A lone tryptophan sits on a helix of this site, ringed by arginines and a few greasy side chains, with a single aspartate one turn further along. A binder has to offer aromatic surface and well-placed charge together. The target is a putative quinol monooxygenase from Xanthobacter, and the binder is a nanobody that reaches it through all three of its loops, CDR1 to CDR3. Structures and outcomes alike are computed by a model, and no experiment has confirmed them.

Target: MSAAPLTVIAIITAKEGQEAALRALQEKLVVETRAEDGCLRYELNQSLDDGRILIFVEIWETEEKWRAHIDGGALANFAAAGGRELIAERVIHRMALVA

Starting nanobody, the first template: EVQLLESGGGLVQAGDSLRLSCAASGRTYSIDAMGWFRQAPGKEREFVAAINFSGTKTYYADSVKGRFTISRDNAKNTVYLQMNSLKPEDTAIYYCAALKFYNPGLPFVPENFDYWGQGTQVTVSS

Predicted structure:
């Protein structure tokens, strides 16, 4: 029996006034992350009701591949570009597919 | 990897203040929260305080609430613990700790933290 893929929902709140700058860096993060080993889906969504809220919907082959992403070059590049300084809050949920 | 280096421990009198520092180095971009645990002789390591990477959320153990303040300097990757109104029961080795990802409801227990400093001794005499 193989383990089911891992779904991750990452809910990012931009600092006030930093929504556009954060999204631009996150778009680059999406391109780089999609090339990473084990990344099956990596999509950025912006709330239509509150533009500060940017949500990643991710699917990874395994949790180990997702944990490698946390330490990986795509997030390193995002951080080096100042992306972490634009974030007010980040909440990450590891999800099991139910239906 | 991430390395954590504590400083600021020492011997003080009851009622005094002390400020601990924890400098993070290495792959610091992977850290989602940092905080402090402490371990008194013969006791288990217990949570003291934590702060998220952006500095917008802080958390305290009930035993230190109102006396200790956690803060961070984003430019220096350094977290501080200001300890006011110290009591003899605050005597412990204080450990800096960091974790890679945090969500609401994650308990602040040692098993959930990924990186640890070597600890700094705080001794409060009566």
């Amino acid at each position: 029996m193989s383990a089911a893929p891992l779904t991750v929902i990452a809910i990012i709140t931009a600092k006030e006034g930093q929504e556009a700058a954060l999204r631009a860096l996150q778009e680059k993060l999406v391109v780089e992350t999609r090339a990473e080993d084990g990344c099956l889906r990596y999509e950025l969504n912006q709330s239509l009701d509150d533009g500060r809220i940017l949500i990643f919907v991710e699917i990874w082959e395994t949790e180990e591949k997702w944990r490698a992403h946390i330490d990986g070059g795509a997030l390193a590049n995002f951080a080096a570009a100042g992306g972490r300084e634009l974030i007010a809050e980040r909440v990450i949920h590891r999800m099991a597919l139910v239906a | 990897e991430v390395q954590l280096l504590e400083s600021g421990g020492g011997l003080v009198q009851a009622g005094d203040s002390l400020r601990l520092s924890c400098a993070a180095s290495g792959r610091t971009y992977s850290i989602d929260a940092m905080g402090w645990f402490r371990q008194a002789p013969g006791k288990e390591r217990e949570f003291v305080a934590a702060i998220n990477f952006s500095g917008t959320k802080t958390y305290y153990a009930d035993s230190v609430k109102g006396r200790f303040t956690i803060s961070r300097d984003n430019a220096k990757n350094t977290v501080y613990l200001q300890m006011n109104s110290l009591k003899p029961e605050d005597t412990a080795i204080y450990y800096c700790a960091a974790l890679k990802f945090y969500n609401p409801g994650l308990p602040f227990v040692p098993e959930n933290f990924d990186y640890w400093g070597q600890g700094t001794q705080v001794t409060v005499s009566s």

What happens when a polar CDR3 residue turns greasy, N103->L? In the template, the binder's N103 only grazes the target's V91 and I92. Predicted affinity hardly moves, and the template stays. L103 now packs against I92 and R94, but S54 loses its packing on A88 and F101 its packing on R94, so gains and losses may roughly cancel.

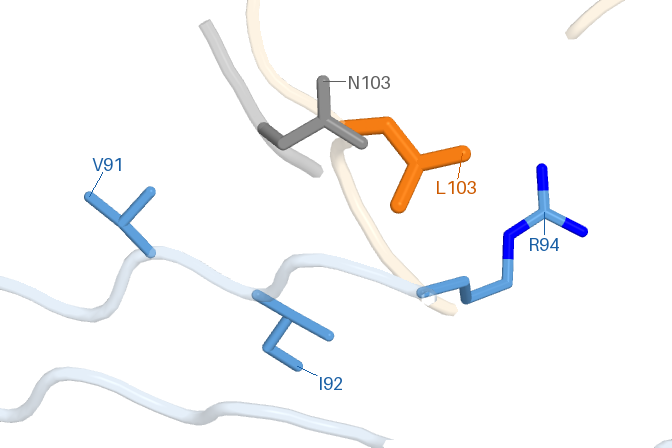
N103->L in close-up, with the old side chain gray, the new one orange and the target's V91, I92 and R94 blue. In every panel, a dashed line is a polar contact in that particular model; the text follows the consensus of the predictions, so the two can differ.

Can CDR1 carry more positive charge, with Y29->R + D32->R + S54->M? Y29 lies over D71, L75, A76 and A79 on the target, D32 forms a salt bridge with R90, and S54 in CDR2 hydrogen-bonds to the backbone of A88. The triple mutant ranks far worse, and the template is kept. The model settles on no reliable pose, so there are no new contacts to read. R32 would put like charge near R90, a likely problem, though the three mutations can't be separated.

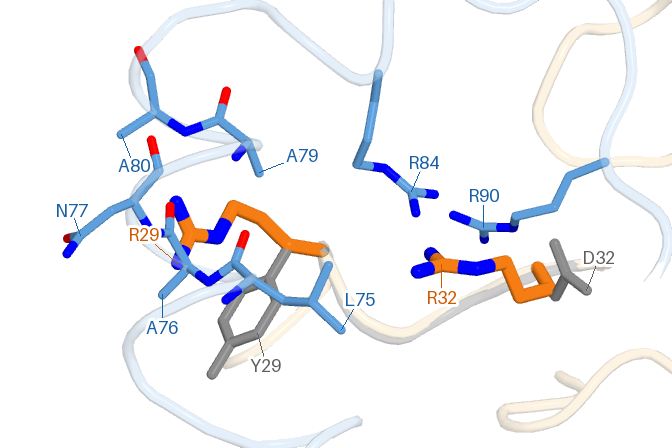
Y29->R and D32->R laid onto the earlier design's pose, near the target's L75, A76, A79, R84 and R90.

Does it matter which positive residue faces D71, as in R27->K? R27, at the start of CDR1, packs against that aspartate. The lysine version ranks better and becomes the new template. K27 still packs on D71 and adds a hydrogen bond to its backbone, which may account for the gain.

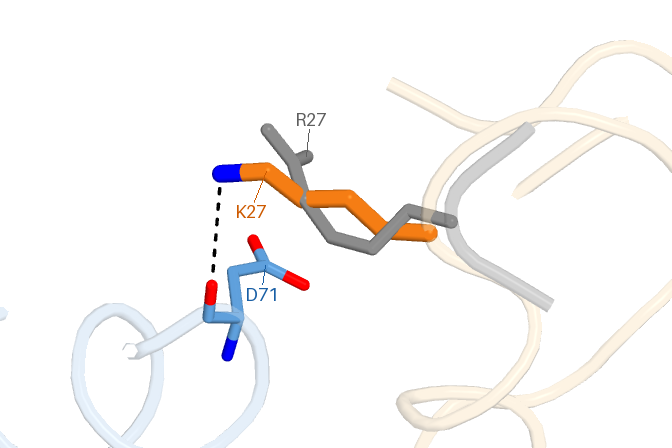
R27->K in close-up, beside the target's D71.

What if three contacts change character at once, with S30->R + F101->H + D114->K? S30 packs on I70 and hydrogen-bonds to D71. F101, in CDR3, covers W66, R67, I92 and R94, while D114 lies close to R67. By the model, this variant is much less likely to bind, and the template stands. Its pose is too uncertain to interpret. K114 would bring positive charge towards R67, which plausibly hurts, but the shares of the three mutations are unknown.

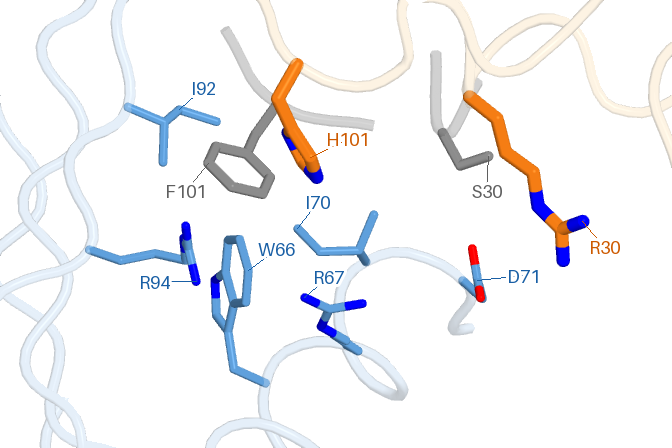
F101->H and S30->R, with the target's W66, R67, I70, D71, I92 and R94.

How much of the hydrophobic surface can be trimmed, as in F53->V + T56->S + F101->N? F53, in CDR2, packs on R84, I87 and R90; its neighbor T56 hydrogen-bonds to the backbone of A88; F101 covers the tryptophan. Predicted binding is far weaker, so the template is unchanged. No dependable pose emerges. Asparagine lacks the aromatic face that F101 offers W66, a likely part of the loss, but not one this step can isolate.

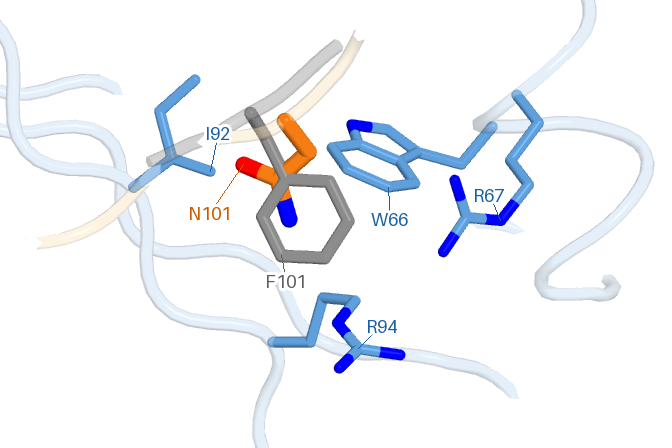
F101->N in close-up, near the target's W66, R67, I92 and R94.

What does F53 contribute by itself, if F53->S is the only mutation? Its ring rests among R84, I87 and R90. Predicted affinity falls sharply, and the template remains as it was. The model no longer places the binder with confidence. Serine is small and polar, so it probably can't replace the ring's hydrophobic cover.

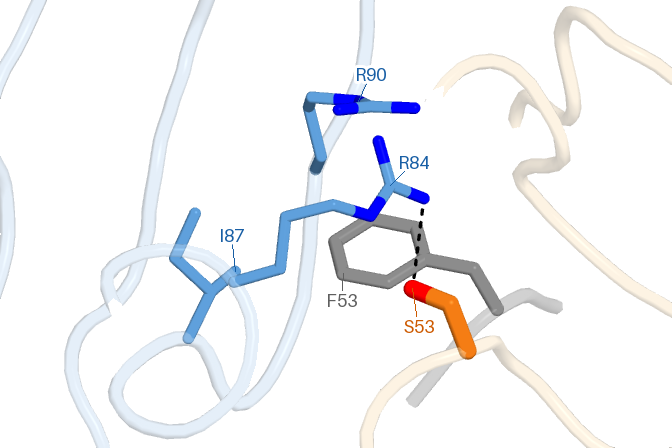
F53->S in close-up, with the target's R84, I87 and R90.

Does the same serine fare differently in company, as D32->E + F53->S + P104->T? D32 pairs with R90, F53 packs beside it, and P104 in CDR3 packs on V91. The trio ranks far worse than the template, which holds its place. Once more the pose is unreliable. F53->S is damaging enough alone to account for this, which leaves D32->E and P104->T unjudged.

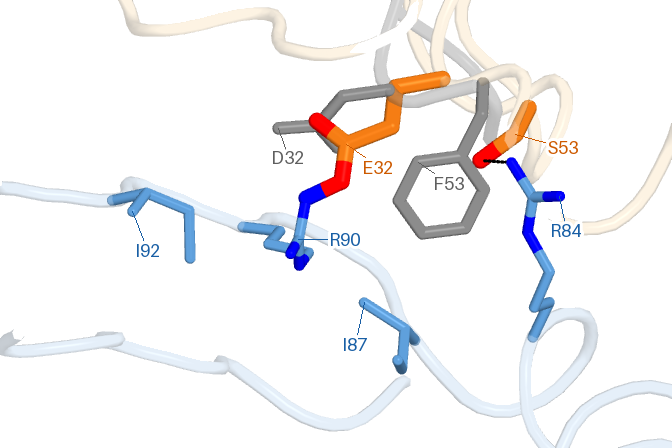
D32->E and F53->S, near the target's R84, I87, R90 and I92.

Would a smaller greasy residue suit position 103, as in N103->V? In the current template, N103 hydrogen-bonds to the backbone of I92 and to H93. This version ranks worse, and the template is retained. V103 only brushes I92, and neighboring Y102 loses its backbone pairing with the same residue. Valine can't form the side-chain hydrogen bonds of asparagine, and it gains little packing in return.

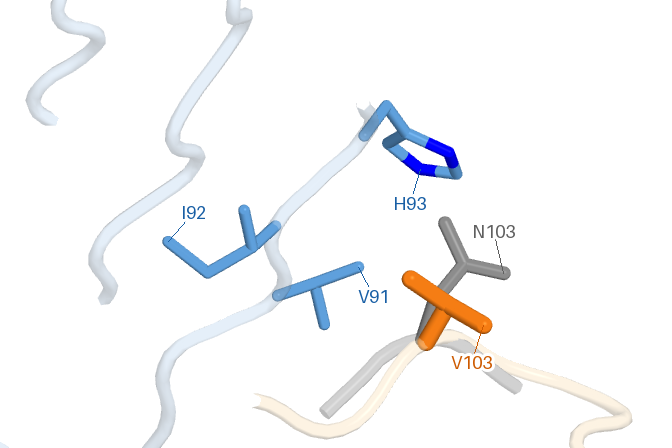
N103->V in close-up, with the target's V91, I92 and H93.

Is arginine as good as lysine opposite D71 from the CDR3 side, with K100->R? K100 packs on I70 and forms a salt bridge with D71. The model sees no real difference, so the template stays put. R100 keeps the salt bridge and hydrogen-bonds to the backbone of R67, yet it gives up I70 and brings its charge close to R67's. Those effects may offset each other.

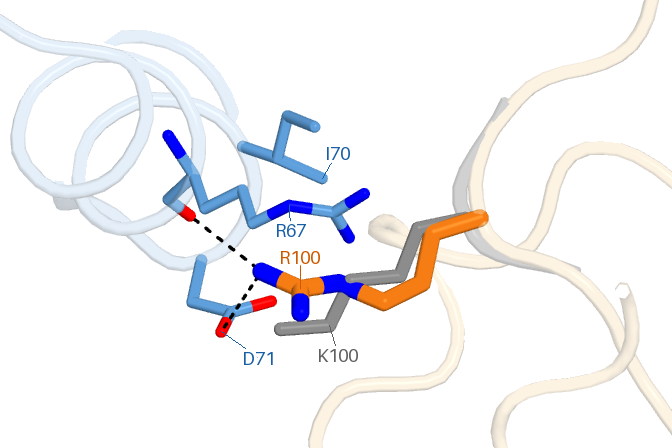
K100->R in close-up, near the target's R67, I70 and D71.

Can a larger aromatic cover W66, in T28->L + F101->W + L106->I? F101 packs on W66, R67, I92 and R94, T28 just reaches R84, and L106 has no lasting contact. Predicted affinity is about level, and the template carries on. W101 touches the same four residues, in keeping with a patch that accepts either aromatic. Elsewhere, N52 gains a hydrogen bond to the backbone of A88, and K57 and N103 pack on E89 and H93, with no clear benefit.

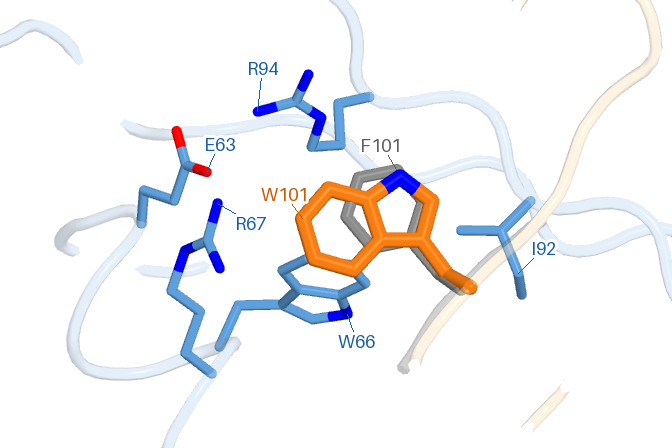
F101->W in close-up, with the target's W66, R67, I92 and R94.

How does CDR1 respond to K27->R + T28->K + S30->L? K27 holds D71 and its backbone, T28 skims R84, and S30 packs on I70 while hydrogen-bonding to D71. The variant ranks far worse, leaving the template in place. R27 does form a salt bridge with D71, and L30 still packs on I70. But Y29 loses its packing on D71 and L75, and F101 loses R94. The weakened hold of Y29 may matter most, though no single mutation can be blamed.

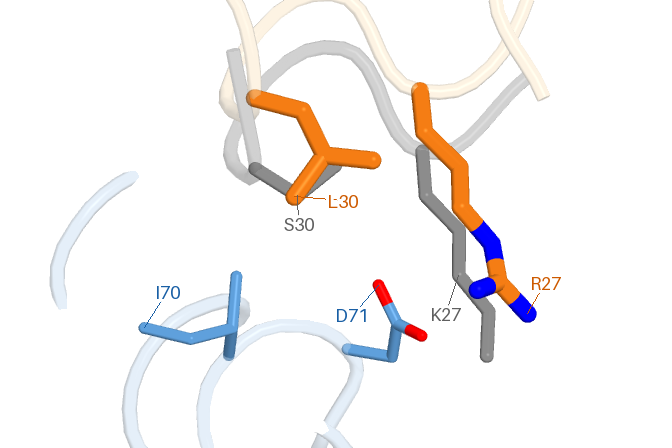
S30->L and K27->R, beside the target's I70 and D71.

Can the CDR1 tyrosine give way to a small polar residue, in Y29->N + S54->D + T56->S? Y29 packs along the helix from D71 to A79, hydrogen-bonds to the backbone of D71, and uses its own backbone to reach R84. S54 and T56 both hydrogen-bond to the backbone of A88. The model now rates binding as much less likely, and the template persists. It offers no trustworthy pose. Asparagine is too small to cover what the tyrosine ring covers, a probable cause among three candidates.

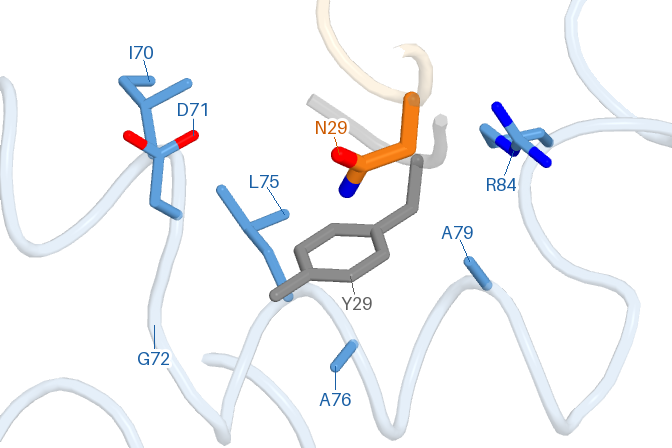
Y29->N in close-up, near the target's D71, L75, A76, A79 and R84.

What follows from lighter changes around the rim, I31->L + S54->G + Y115->R? I31 hydrogen-bonds to R84 through its backbone, S54 holds the backbone of A88, and Y115 in CDR3 scarcely reaches D71. Predicted affinity rises by a large margin, and all three mutations pass into the template. The contacts don't explain it: L31 keeps the backbone bond, G54 merely grazes A88, R115 has no steady partner, and S30 loses its hydrogen bond to D71. Only N103's packing on H93 is new. Which mutation helps remains open.

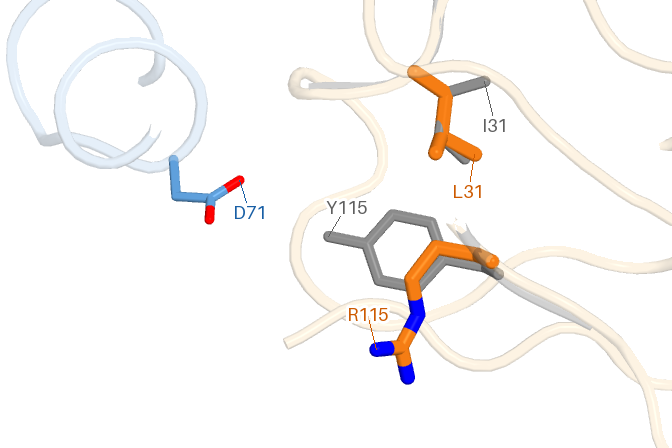
I31->L and Y115->R, with the target's D71.

Could a smaller ring stand in for the tyrosine, in Y29->H + L106->M + D114->L? Y29 still spans D71 to A79, L106 lightly meets R94, and D114 forms a salt bridge with R67. Predicted binding is far weaker, and the template is not replaced. With the pose unresolved, new contacts can't be read. Leucine can't pair with R67 as an aspartate does, which may contribute, but the blame is shared.

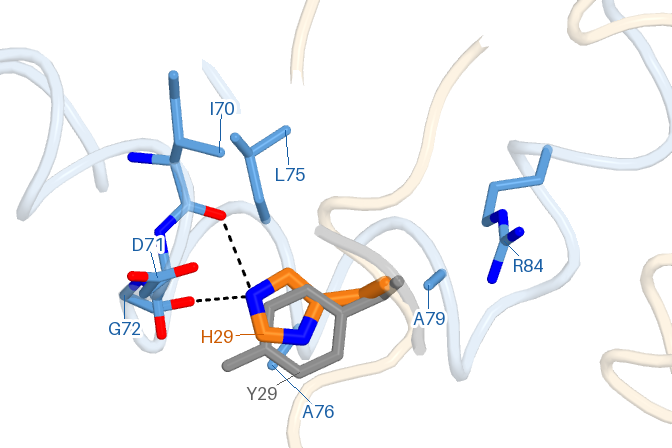
Y29->H in close-up, near the target's D71, L75, A76, A79 and R84.

Does position 103 have room for an aromatic, N103->Y? N103 hydrogen-bonds to the backbone of I92 and packs on H93. The tyrosine version drops far below the template, which survives. Y103 finds no steady contact, K100 comes off I70, and Y102 loses its backbone pairing with I92. Tyrosine's bulk probably fits poorly here. A new backbone hydrogen bond from the binder's A75 to E85 doesn't make up for it.

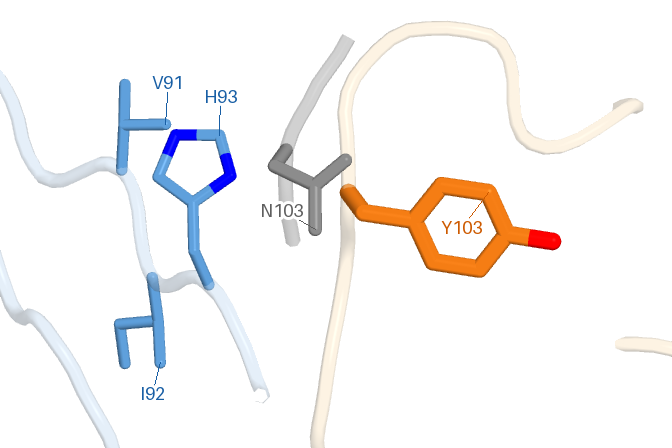
N103->Y in close-up, with the target's V91, I92 and H93.

And can CDR1 take a tryptophan at L31->W? L31 meets R84 through its backbone alone. The mutant ranks far worse, so the template goes unchanged. W31 only skims R90. T28 and N74 gain backbone hydrogen bonds to R84 and S30 regains one to D71, but Y29 loses its own to R84, K100 leaves I70 and F101 leaves I92. Such a large side chain may disturb the loop around it.

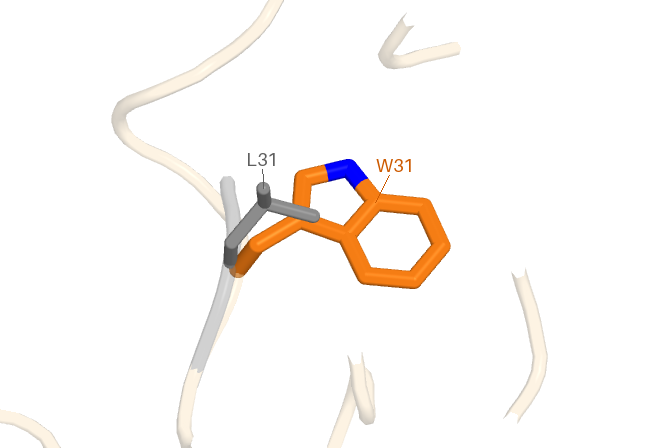
L31->W in close-up, where no target residue is close enough to be drawn.

The best design overall is therefore the template with K27, L31, G54 and R115, which ranks far better than the starting nanobody.

Final design: EVQLLESGGGLVQAGDSLRLSCAASGKTYSLDAMGWFRQAPGKEREFVAAINFGGTKTYYADSVKGRFTISRDNAKNTVYLQMNSLKPEDTAIYYCAALKFYNPGLPFVPENFDRWGQGTQVTVSS

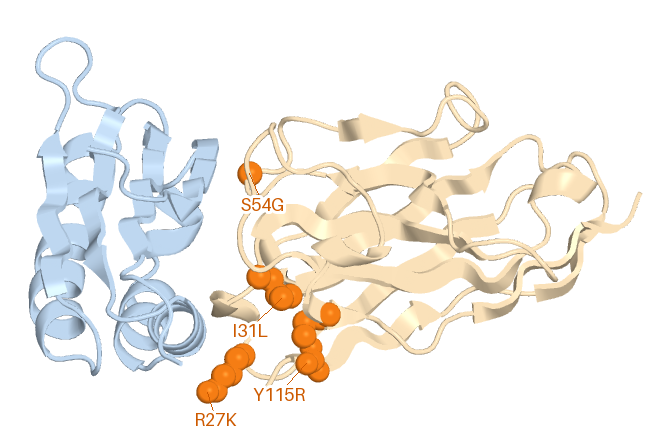
The whole final complex, target pale blue and binder pale orange, with the side chains that differ from the start as orange spheres.

What does this target want from a binder? The predictions favor a large hydrophobic residue at 53, against R84, I87 and R90; phenylalanine's value there is the best isolated, since serine alone ruins the prediction. They favor an aromatic at 101 over W66, where phenylalanine and tryptophan look interchangeable, and tyrosine at 29 along the helix. Polar or charged substitutes at 29 and 101 fail only in combinations, so those two lessons are likely rather than proven.

Charge should be matched to its partner. D71 favors lysine at 27 and accepts lysine or arginine at 100. Acids at 32 and 114 face R90 and R67, and reversing their charge looks risky, though it was never tested alone. K57 pairs with E89 in the final model, but was never varied. At 103, asparagine serves well, leucine is tolerated, valine is worse and tyrosine much worse, perhaps because Y102's backbone pairing with I92 is easily lost.

At 31, leucine suits and tryptophan does not. Glycine at 54 and arginine at 115 arrived with that leucine, so their separate worth is unknown. Above all, the predictions advise against shrinking the hydrophobic anchors, placing positive charge against the arginines, or forcing bulk into 31 and 103.